The target, a ribosomal protein/NADH dehydrogenase domain-containing protein from Kickxellaceae (possibly one domain of it): MKIDKILSALESGLGATRLSPNISGLTLTLSQRTRASGARHFWREHLRRIQFANPALPITVNYPREPCPPKLDIQFANASVETISVSGMKSEDICKRLLEKSV

The starting nanobody: EVQLVESGGGVVQPGRSLRLSCAASGFTYDYYTDHWVRQAPGKGLEWIGNINSGGTTKYNPSLKSLVTISRDDSTNTLYLQMNSLRAEDTAIYYCARIEGPDYYDDDDDDLFISWGKGTLVTVSS

The predicted pose of the binder on its target:
């Protein structure tokens, strides 16, 4: 069945890994009206792998209608927040940048 | 794009029944299939079953006698009825919608998949 292939693809590959406890949350923002194919692919593929590998991790996707620059906010356990501008980035590179923050 | 929100999870006693809901909004495609998927602690994703836009259901053979999937089109709400719950049914339950013609097996790249955030069901004494 098609669903079996979809589920298998979410359980392995880039992003299908446990993040370090130093990351306490993720927020992805991308506009419905801004070209952000890398961020959209990241959302649908890599962020879902992270979600299912890290079921207790809060993950929020903001999807406003108004144009805005796409970004990934990484919340850390020490209450700091790092914002990554993901405009023009490939989905794989967004995911790798996030994984670099997971010590 | 479609947004999916699950509800109805919580702590329930073994042997009880529970109905989960999944509210759908924002969809624009005529053909879709709604799925329930669960993830037990420390386990992978397990497909429970689906219902297509025409109302035809399919189930995971191992769960078929324990679950019923339905949809109320007037409220755009998908349901999962679970009966005789056991400790092994403890999991995060997700709904997912796959938009697009279900008859194409040779081009999975055309499918739009939306996932909810999940609702936790804990079956405990």
């Amino acid at each position: 069945m098609k669903i079996d292939k979809i589920l298998s693809a979410l359980e392995s590959g880039l992003g299908a890994t446990r993040l370090s406890p130093n990351i306490s949350g993720l927020t992805l923002t991308l506009s419905q009206r801004t070209r952000a194919s890398g961020a959209r692919h990241f959302w649908r593929e890599h962020l879902r792998r992270i979600q299912f590998a890290n079921p207790a991790l809060p993950i929020t996707v903001n999807y406003p209608r108004e144009p805005c620059p796409p970004k990934l906010d990484i919340q850390f356990a020490n209450a700091s927040v790092e914002t990554i501008s993901v405009s023009g980035m490939k989905s794989e590179d967004i995911c790798k940048r996030l994984l670099e923050k997971s010590v | 794009e479609v947004q999916l929100v699950e509800s109805g999870g919580g702590v329930v006693q073994p042997g009880r029944s529970l109905r989960l809901s999944c509210a759908a909004s924002g969809f624009t495609y005529d053909y879709y299939t709604d799925h329930w998927v669960r993830q037990a602690p420390g386990k992978g994703l397990e497909w429970i079953g689906n219902i297509n836009s025409g109302g035809t259901t399919k189930y995971n053979p191992s769960l078929k006698s324990l679950v019923t999937i339905s949809r109320d089109d007037s409220t755009n709400t998908l349901y999962l009825q679970m009966n005789s719950l056991r400790a092994e049914d403890t999991a995060i339950y997700y709904c997912a919608r796959i938009e697009g013609p279900d008859y194409y097996d040779d081009d999975d790249d055309d499918l739009f998949i939306s996932w909810g955030k999940g609702t936790l069901v804990t079956v405990s004494s």

The site is a largely helical surface where target Met1, Ile3, Ile6, Leu7, Leu10 and Phe52 offer hydrophobic side chains among the charged Lys2, Glu11, Arg44 and Arg48. The nanobody initially meets it mostly through framework residues, including Val37, Leu45, Trp47, Tyr94 and Trp115. Numbering is sequential along each chain and follows no antibody scheme, and all mutations are in the binder. The interfaces are computer models, and every effect on binding is predicted from them rather than measured.

The first mutant is p.Asp105Phe/p.Ile113Leu, in CDR3, where Asp105 has no stable partner and Ile113 grazes target Ile6. Following these mutations, the nanobody is predicted to bind less tightly, and the starting sequence remains the working design. The mutant cannot be placed reliably on the target, so neither substitution can be singled out.

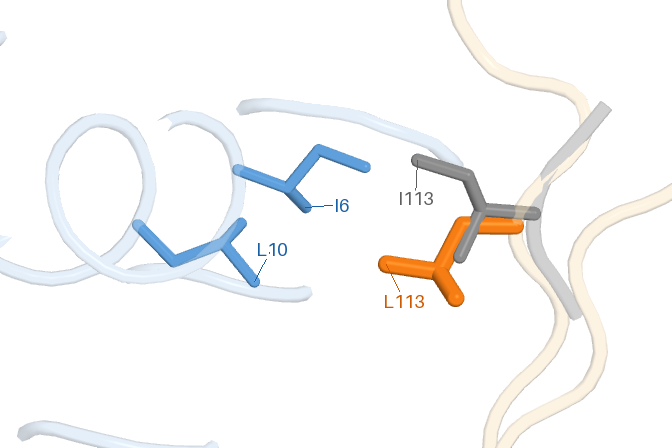
The p.Ile113Leu mutation, with the old side chain gray, the new one orange, and target Ile6 and Leu10 blue. The close-ups each come from a single predicted structure, whose polar contacts are dashed; only those that persist from model to model count as bonds in the text.

In p.Ile98Leu/p.Phe112Tyr, also in CDR3, the outgoing Ile98 lightly touches target Ile3 and Ile6, and Phe112 brushes target Arg44. The predicted verdict is an improvement, and both mutations enter the working design. Leu98 rests against target Ile6, while Tyr112 has no lasting contact. Leucine branches farther from the backbone and may fit the helix better, though the mutations share the credit.

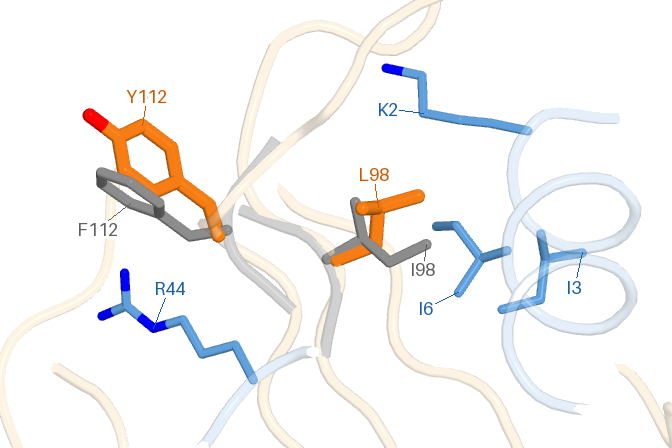
The p.Ile98Leu/p.Phe112Tyr pair with target Lys2, Ile3, Ile6 and Arg44.

The mutant p.Tyr29Ser/p.Leu98Ile shrinks a CDR1 residue with no stable target contact and reverts the leucine lying against target Ile6. With these in place, the target is expected to be engaged less well than by the working design. Ile98 still packs against target Ile6, so the contacts do not explain the loss.

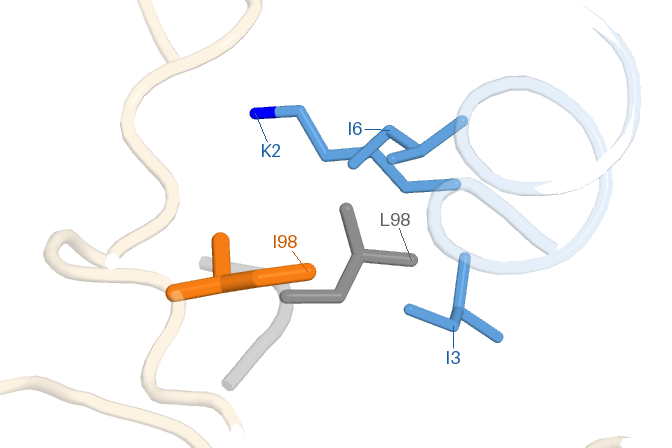
The p.Leu98Ile reversion beside target Lys2, Ile3 and Ile6.

Larger aromatics arrive with p.His35Phe/p.Tyr104Trp. His35 in CDR1 sits against target Ile3, and Tyr104 in CDR3 skims target Lys2. Following this change, weaker binding is predicted. No dependable binding arrangement emerges, which leaves the structural cause open.

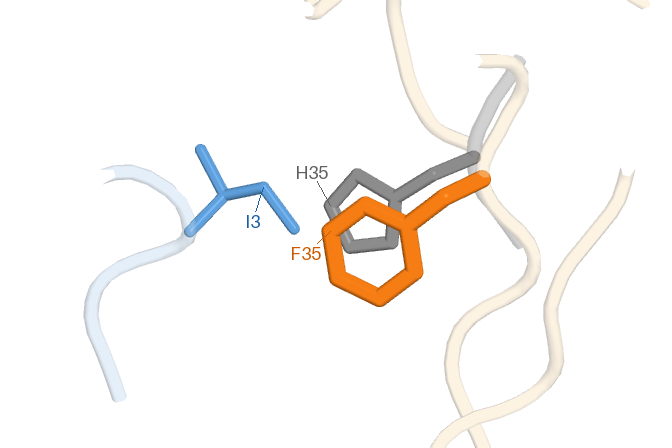
The p.His35Phe mutation of this pair, with target Ile3.

Next, p.His35Phe alone replaces the histidine resting on target Ile3. The computed result is a setback. Phe35 keeps that contact, so covering the isoleucine is evidently not enough. Histidine's smaller ring or its polar nitrogens may suit the surroundings better.

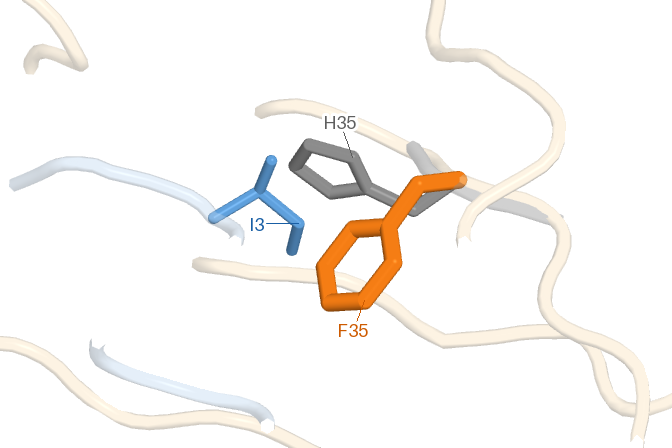
The single mutation p.His35Phe next to target Ile3.

The mutant p.Leu98Met/p.Ile113Phe alters CDR3 residues that both lean on target Ile6. With these mutations in place, predicted engagement is poorer than the working design's, and the model finds no trustworthy placement. A longer chain and a rigid ring might crowd the same spot, but there are no contacts to confirm it.

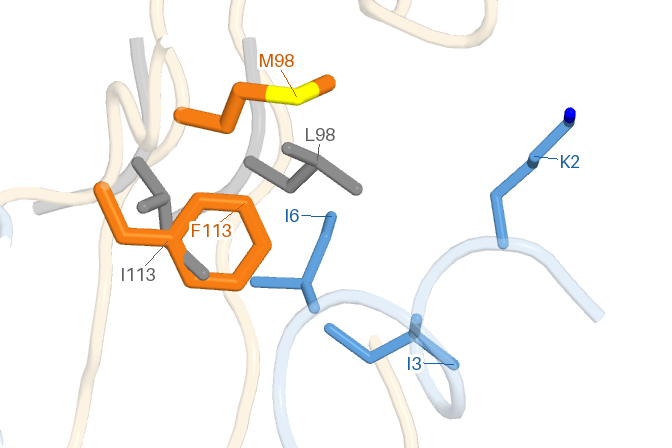
The p.Leu98Met/p.Ile113Phe pair with target Lys2, Ile3 and Ile6.

In p.Asp108Trp/p.Leu111Tyr, aromatics replace CDR3 Asp108, which forms a salt bridge with target Lys2, and Leu111, which has a backbone hydrogen bond to target Arg44. Following these mutations, the nanobody is expected to bind about as tightly as the working design, which is retained. Trp108 only grazes target Lys2, while Tyr111 lies against target Lys2 and Ile6. The new packing may offset the lost polar interactions.

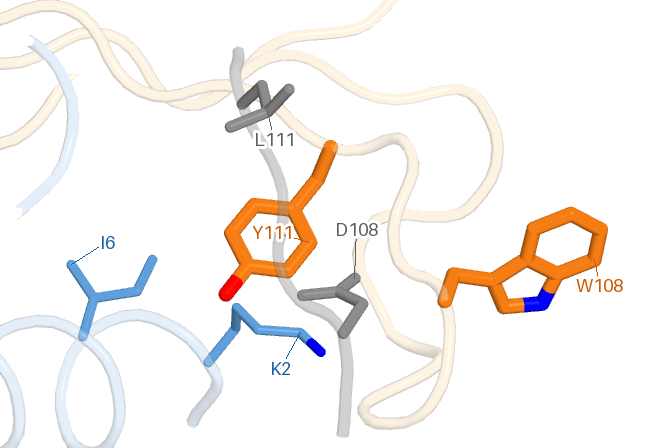
The p.Asp108Trp/p.Leu111Tyr pair near target Lys2 and Ile6, with the old binder overlaid on the new pose.

The mutant p.Asn50Arg/p.Tyr104Leu changes CDR2 Asn50, in faint contact with target Met1, and Tyr104, in faint contact with target Lys2. The prediction amounts to a neutral change, and the pair is not adopted. Neither new side chain holds on to the target, suggesting that the old marginal contacts contribute little.

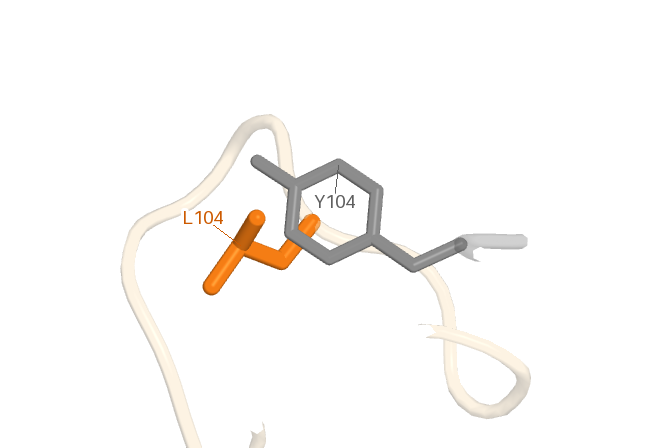
The p.Tyr104Leu mutation, with the old binder overlaid on the new pose and no target residue near enough to draw.

In p.His35Met/p.Leu98Gln, flexible side chains replace those resting on target Ile3 and Ile6, respectively. With both in place, the modelled target is held less well. Met35 touches target Met1 and Ile3, and binder Thr33 takes over from Trp47 on target Met1, but Gln98 scarcely reaches target Met1 and Ile6. A polar amide is probably a poor substitute for leucine on this greasy surface, although Met35 may also contribute.

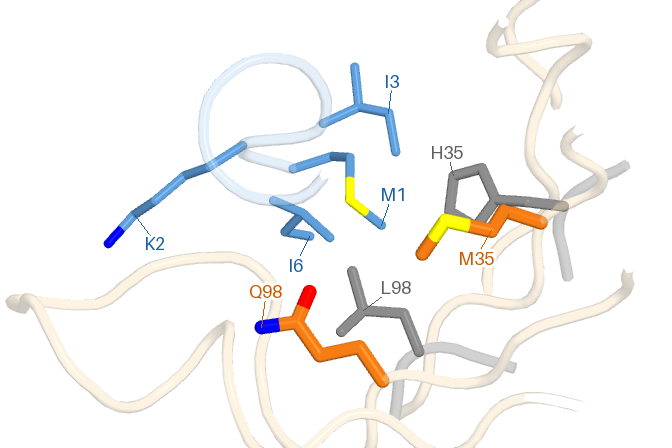
The p.His35Met/p.Leu98Gln pair with target Met1, Lys2, Ile3 and Ile6.

The mutation p.Tyr29Phe removes the hydroxyl from a CDR1 residue without a steady partner on the target. Following it, tighter binding is predicted, and Phe29 joins the working design. It has no steady partner either, so the contacts offer no explanation. An indirect effect on loop shape is possible.

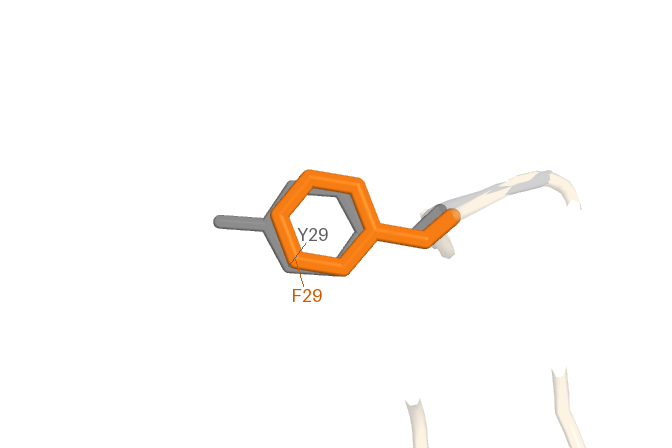
The p.Tyr29Phe mutation, with no target residue near enough to draw.

The CDR3 mutant p.Asp109Asn/p.Ile113Leu neutralizes an aspartate with no stable target contact and reshapes the residue lying on target Ile6. The predicted verdict is a large improvement, and both mutations are carried forward. Leu113 spans target Ile3 and Ile6, while Asn109 remains unengaged. Binder Leu45 gives up target Leu7 and Leu10, and binder Leu98 gives up target Ile6. Leucine's wider reach may help, as may removing a charge from a very acidic loop. Since Leu113 fares poorly alongside Phe105 in the first mutant, any benefit from it appears to depend on context.

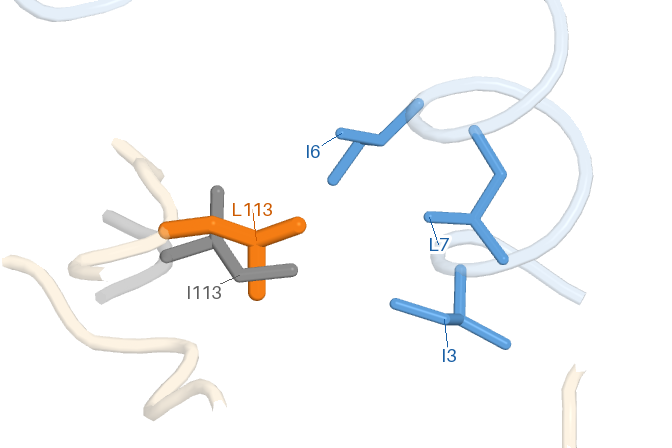
The p.Ile113Leu mutation with target Ile3, Ile6 and Leu7.

The mutation p.Tyr112Glu replaces a ring that, in the current working design, lies against target Arg44. With glutamate in place, engagement is predicted to be worse. Glu112 forms no lasting contact despite its complementary charge, and binder Leu111 shifts from target Lys2 to target Ile6, Leu10 and Glu45. The arginine seems better served here by an aromatic surface than by an acid.

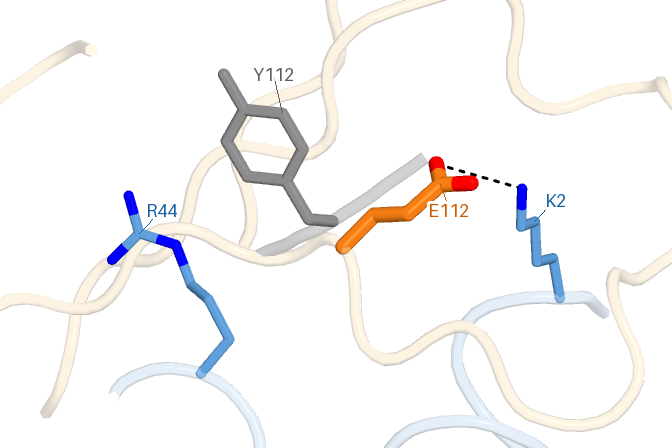
The p.Tyr112Glu mutation with target Lys2 and Arg44.

The mutant p.His35Met/p.Asp108Arg exchanges the histidine on target Ile3 and reverses the charge paired with target Lys2. Following these mutations, binding is expected to be much weaker. Met35 still meets target Ile3, but Arg108 finds no partner, and binder Leu111 and Leu113 lose target Lys2 and Ile3, respectively. Binder Glu1 gains a salt bridge to target Arg40 and binder Leu98 regains target Ile6, without making up the difference. Repulsion between Arg108 and the target lysine may unsettle CDR3.

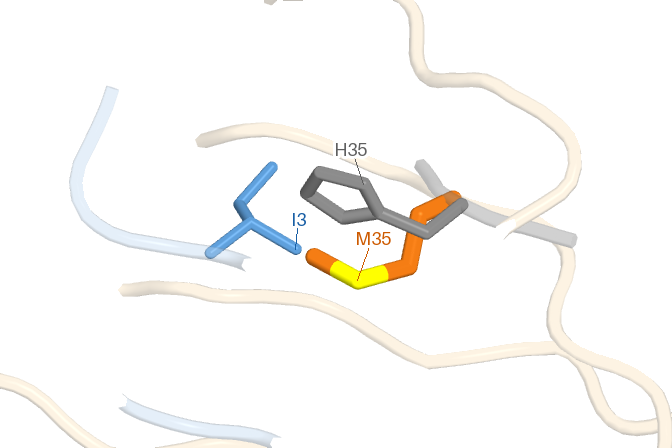
The p.His35Met mutation beside target Ile3.

In p.Asn109Asp/p.Leu113Val, the unengaged Asn109 reverts to an acid and the leucine spanning target Ile3 and Ile6 is shortened. The computed result is a large setback. Val113 reaches only target Ile6, and Asp109 has no stable contact. Binder Leu45 and Leu98 recover their earlier packing, while binder Gln39 loses its packing against target Phe52. Valine is plausibly too short, though the restored charge could matter too.

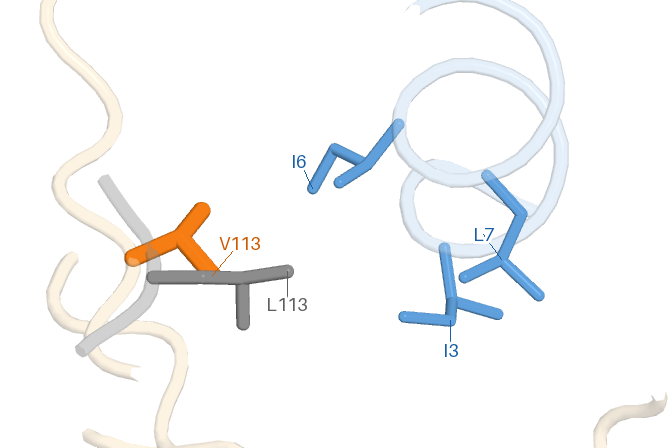
The p.Leu113Val mutation with target Ile3, Ile6 and Leu7.

The mutant p.His35Trp/p.Asp108Trp puts tryptophan at both the contact with target Ile3 and the salt bridge to target Lys2. With these in place, modelled engagement is far worse than the working design's. Trp35 spreads over target Ile3, Ile6 and Leu7, but Trp108 has no steady partner, and binder Leu111 and Leu113 again lose target Lys2 and Ile3. The bulky ring at 35 may gain its contacts at CDR3's expense, compounding the missing salt bridge.

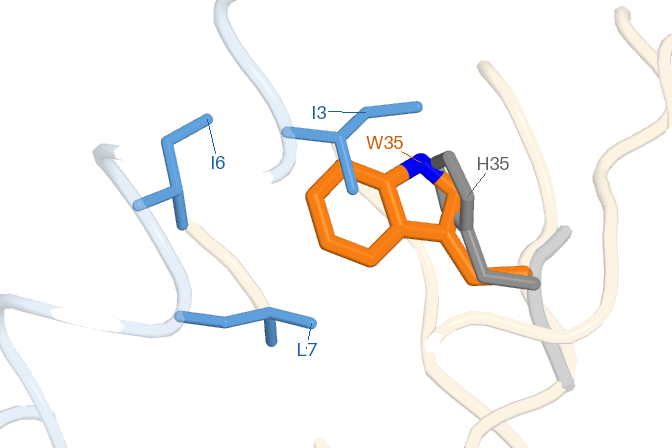
The p.His35Trp mutation with target Ile3, Ile6 and Leu7.

In p.Tyr112Arg/p.Leu113Trp, the residues replaced cover target Arg44 and target Ile3 and Ile6, respectively. Following this change, the nanobody is predicted to bind far less tightly. Trp113 retains both isoleucines and adds a backbone hydrogen bond to target Arg44, which Arg112 merely brushes. Binder Glu1 trades target Trp43 for new contacts with target Arg40 and Arg44, and binder Leu111 leaves target Lys2. Like charges and extra bulk may together distort the loop.

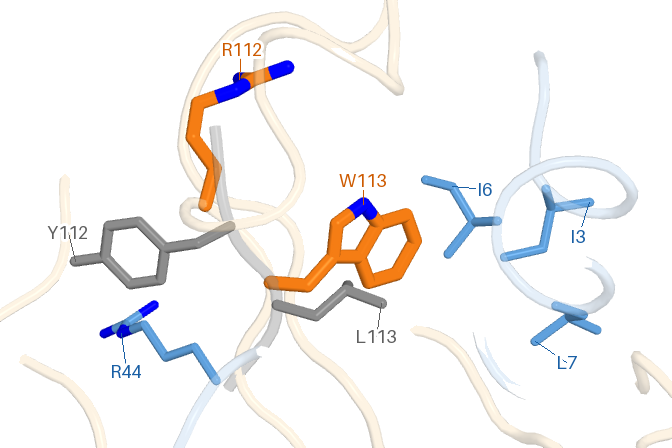
The p.Tyr112Arg/p.Leu113Trp pair with target Ile3, Ile6, Leu7 and Arg44.

The mutant p.Asp108Trp/p.Tyr112Glu replaces the acid paired with target Lys2 and the ring on target Arg44. The predicted verdict is a large setback. Trp108 only skims the lysine, Glu112 has no lasting contact, and binder Glu1 loses target Trp43. The drop exceeds that of p.Tyr112Glu alone, suggesting that the Asp108 salt bridge matters in this background.

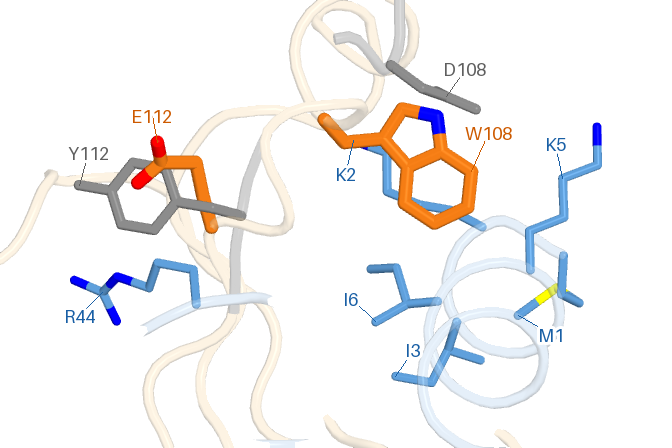
The p.Asp108Trp/p.Tyr112Glu pair among target Met1, Lys2, Ile3, Lys5, Ile6 and Arg44.

In p.Asn50Leu/p.Leu113Val, the outgoing asparagine grazes target Met1 and the outgoing leucine covers target Ile3 and Ile6. With these mutations in place, the target is expected to be engaged far less well. Leu50 finds no stable partner and Val113 keeps only target Ile6, although binder Leu98 picks up target Ile3 and binder Leu45 regains target Leu7 and Leu10. A repeated large loss with valine points to insufficient reach at 113, though neither mutant isolates it.

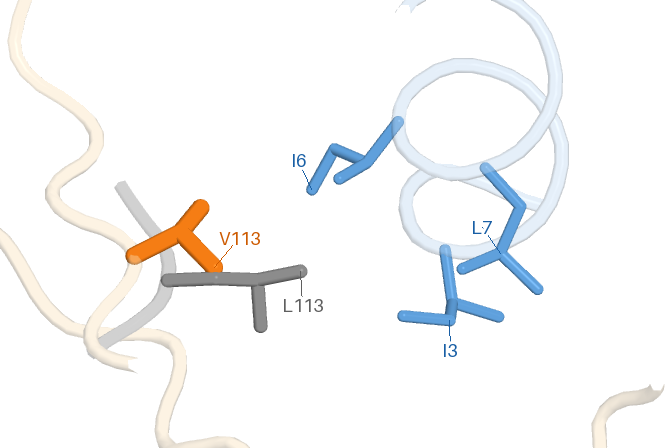
The p.Leu113Val mutation of this pair, beside target Ile3, Ile6 and Leu7.

The best design overall carries p.Tyr29Phe/p.Ile98Leu/p.Asp109Asn/p.Phe112Tyr/p.Ile113Leu: EVQLVESGGGVVQPGRSLRLSCAASGFTFDYYTDHWVRQAPGKGLEWIGNINSGGTTKYNPSLKSLVTISRDDSTNTLYLQMNSLRAEDTAIYYCARLEGPDYYDDDDNDLYLSWGKGTLVTVSS

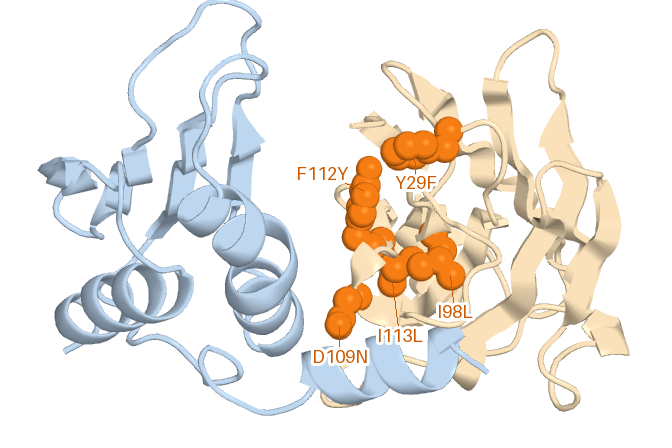
The whole final complex, with the target pale blue, the binder pale orange, and side chains that differ from the start as orange spheres.

This design is predicted to bind far better than the start, with moderate confidence in its modelled interface. The predictions favor a hydrophobic framework face, although no mutant tests it: Trp115 on target Leu7, Leu10, Arg48 and Phe52, Val37 on target Leu7, Trp47 on target Met1 and Ile3, and Leu45 and Tyr94 on target Phe52. Polar support comes from binder Gln39 bonding to the backbone of target Phe52, the binder Leu45 backbone bonding to target Glu11, and binder Glu1 pairing with target Arg44.

In the loops, the predictions favor histidine at 35 against target Ile3, leucine at 113 across target Ile3 and Ile6, an aromatic at 112 against target Arg44, and an acid at 108 facing target Lys2, which binder Leu111 also touches. Binder Phe29, Leu98 and Asn109 are worth keeping despite lacking firm final contacts, though only Phe29 is tested alone. The models disfavor larger hydrophobic residues at 35, either charge at 112, and mutants carrying valine or an aromatic at 113. They tolerate losing Asp108 only where Tyr111 supplies new packing, and a bulkier side chain that touches more of this target is no assurance of tighter predicted binding.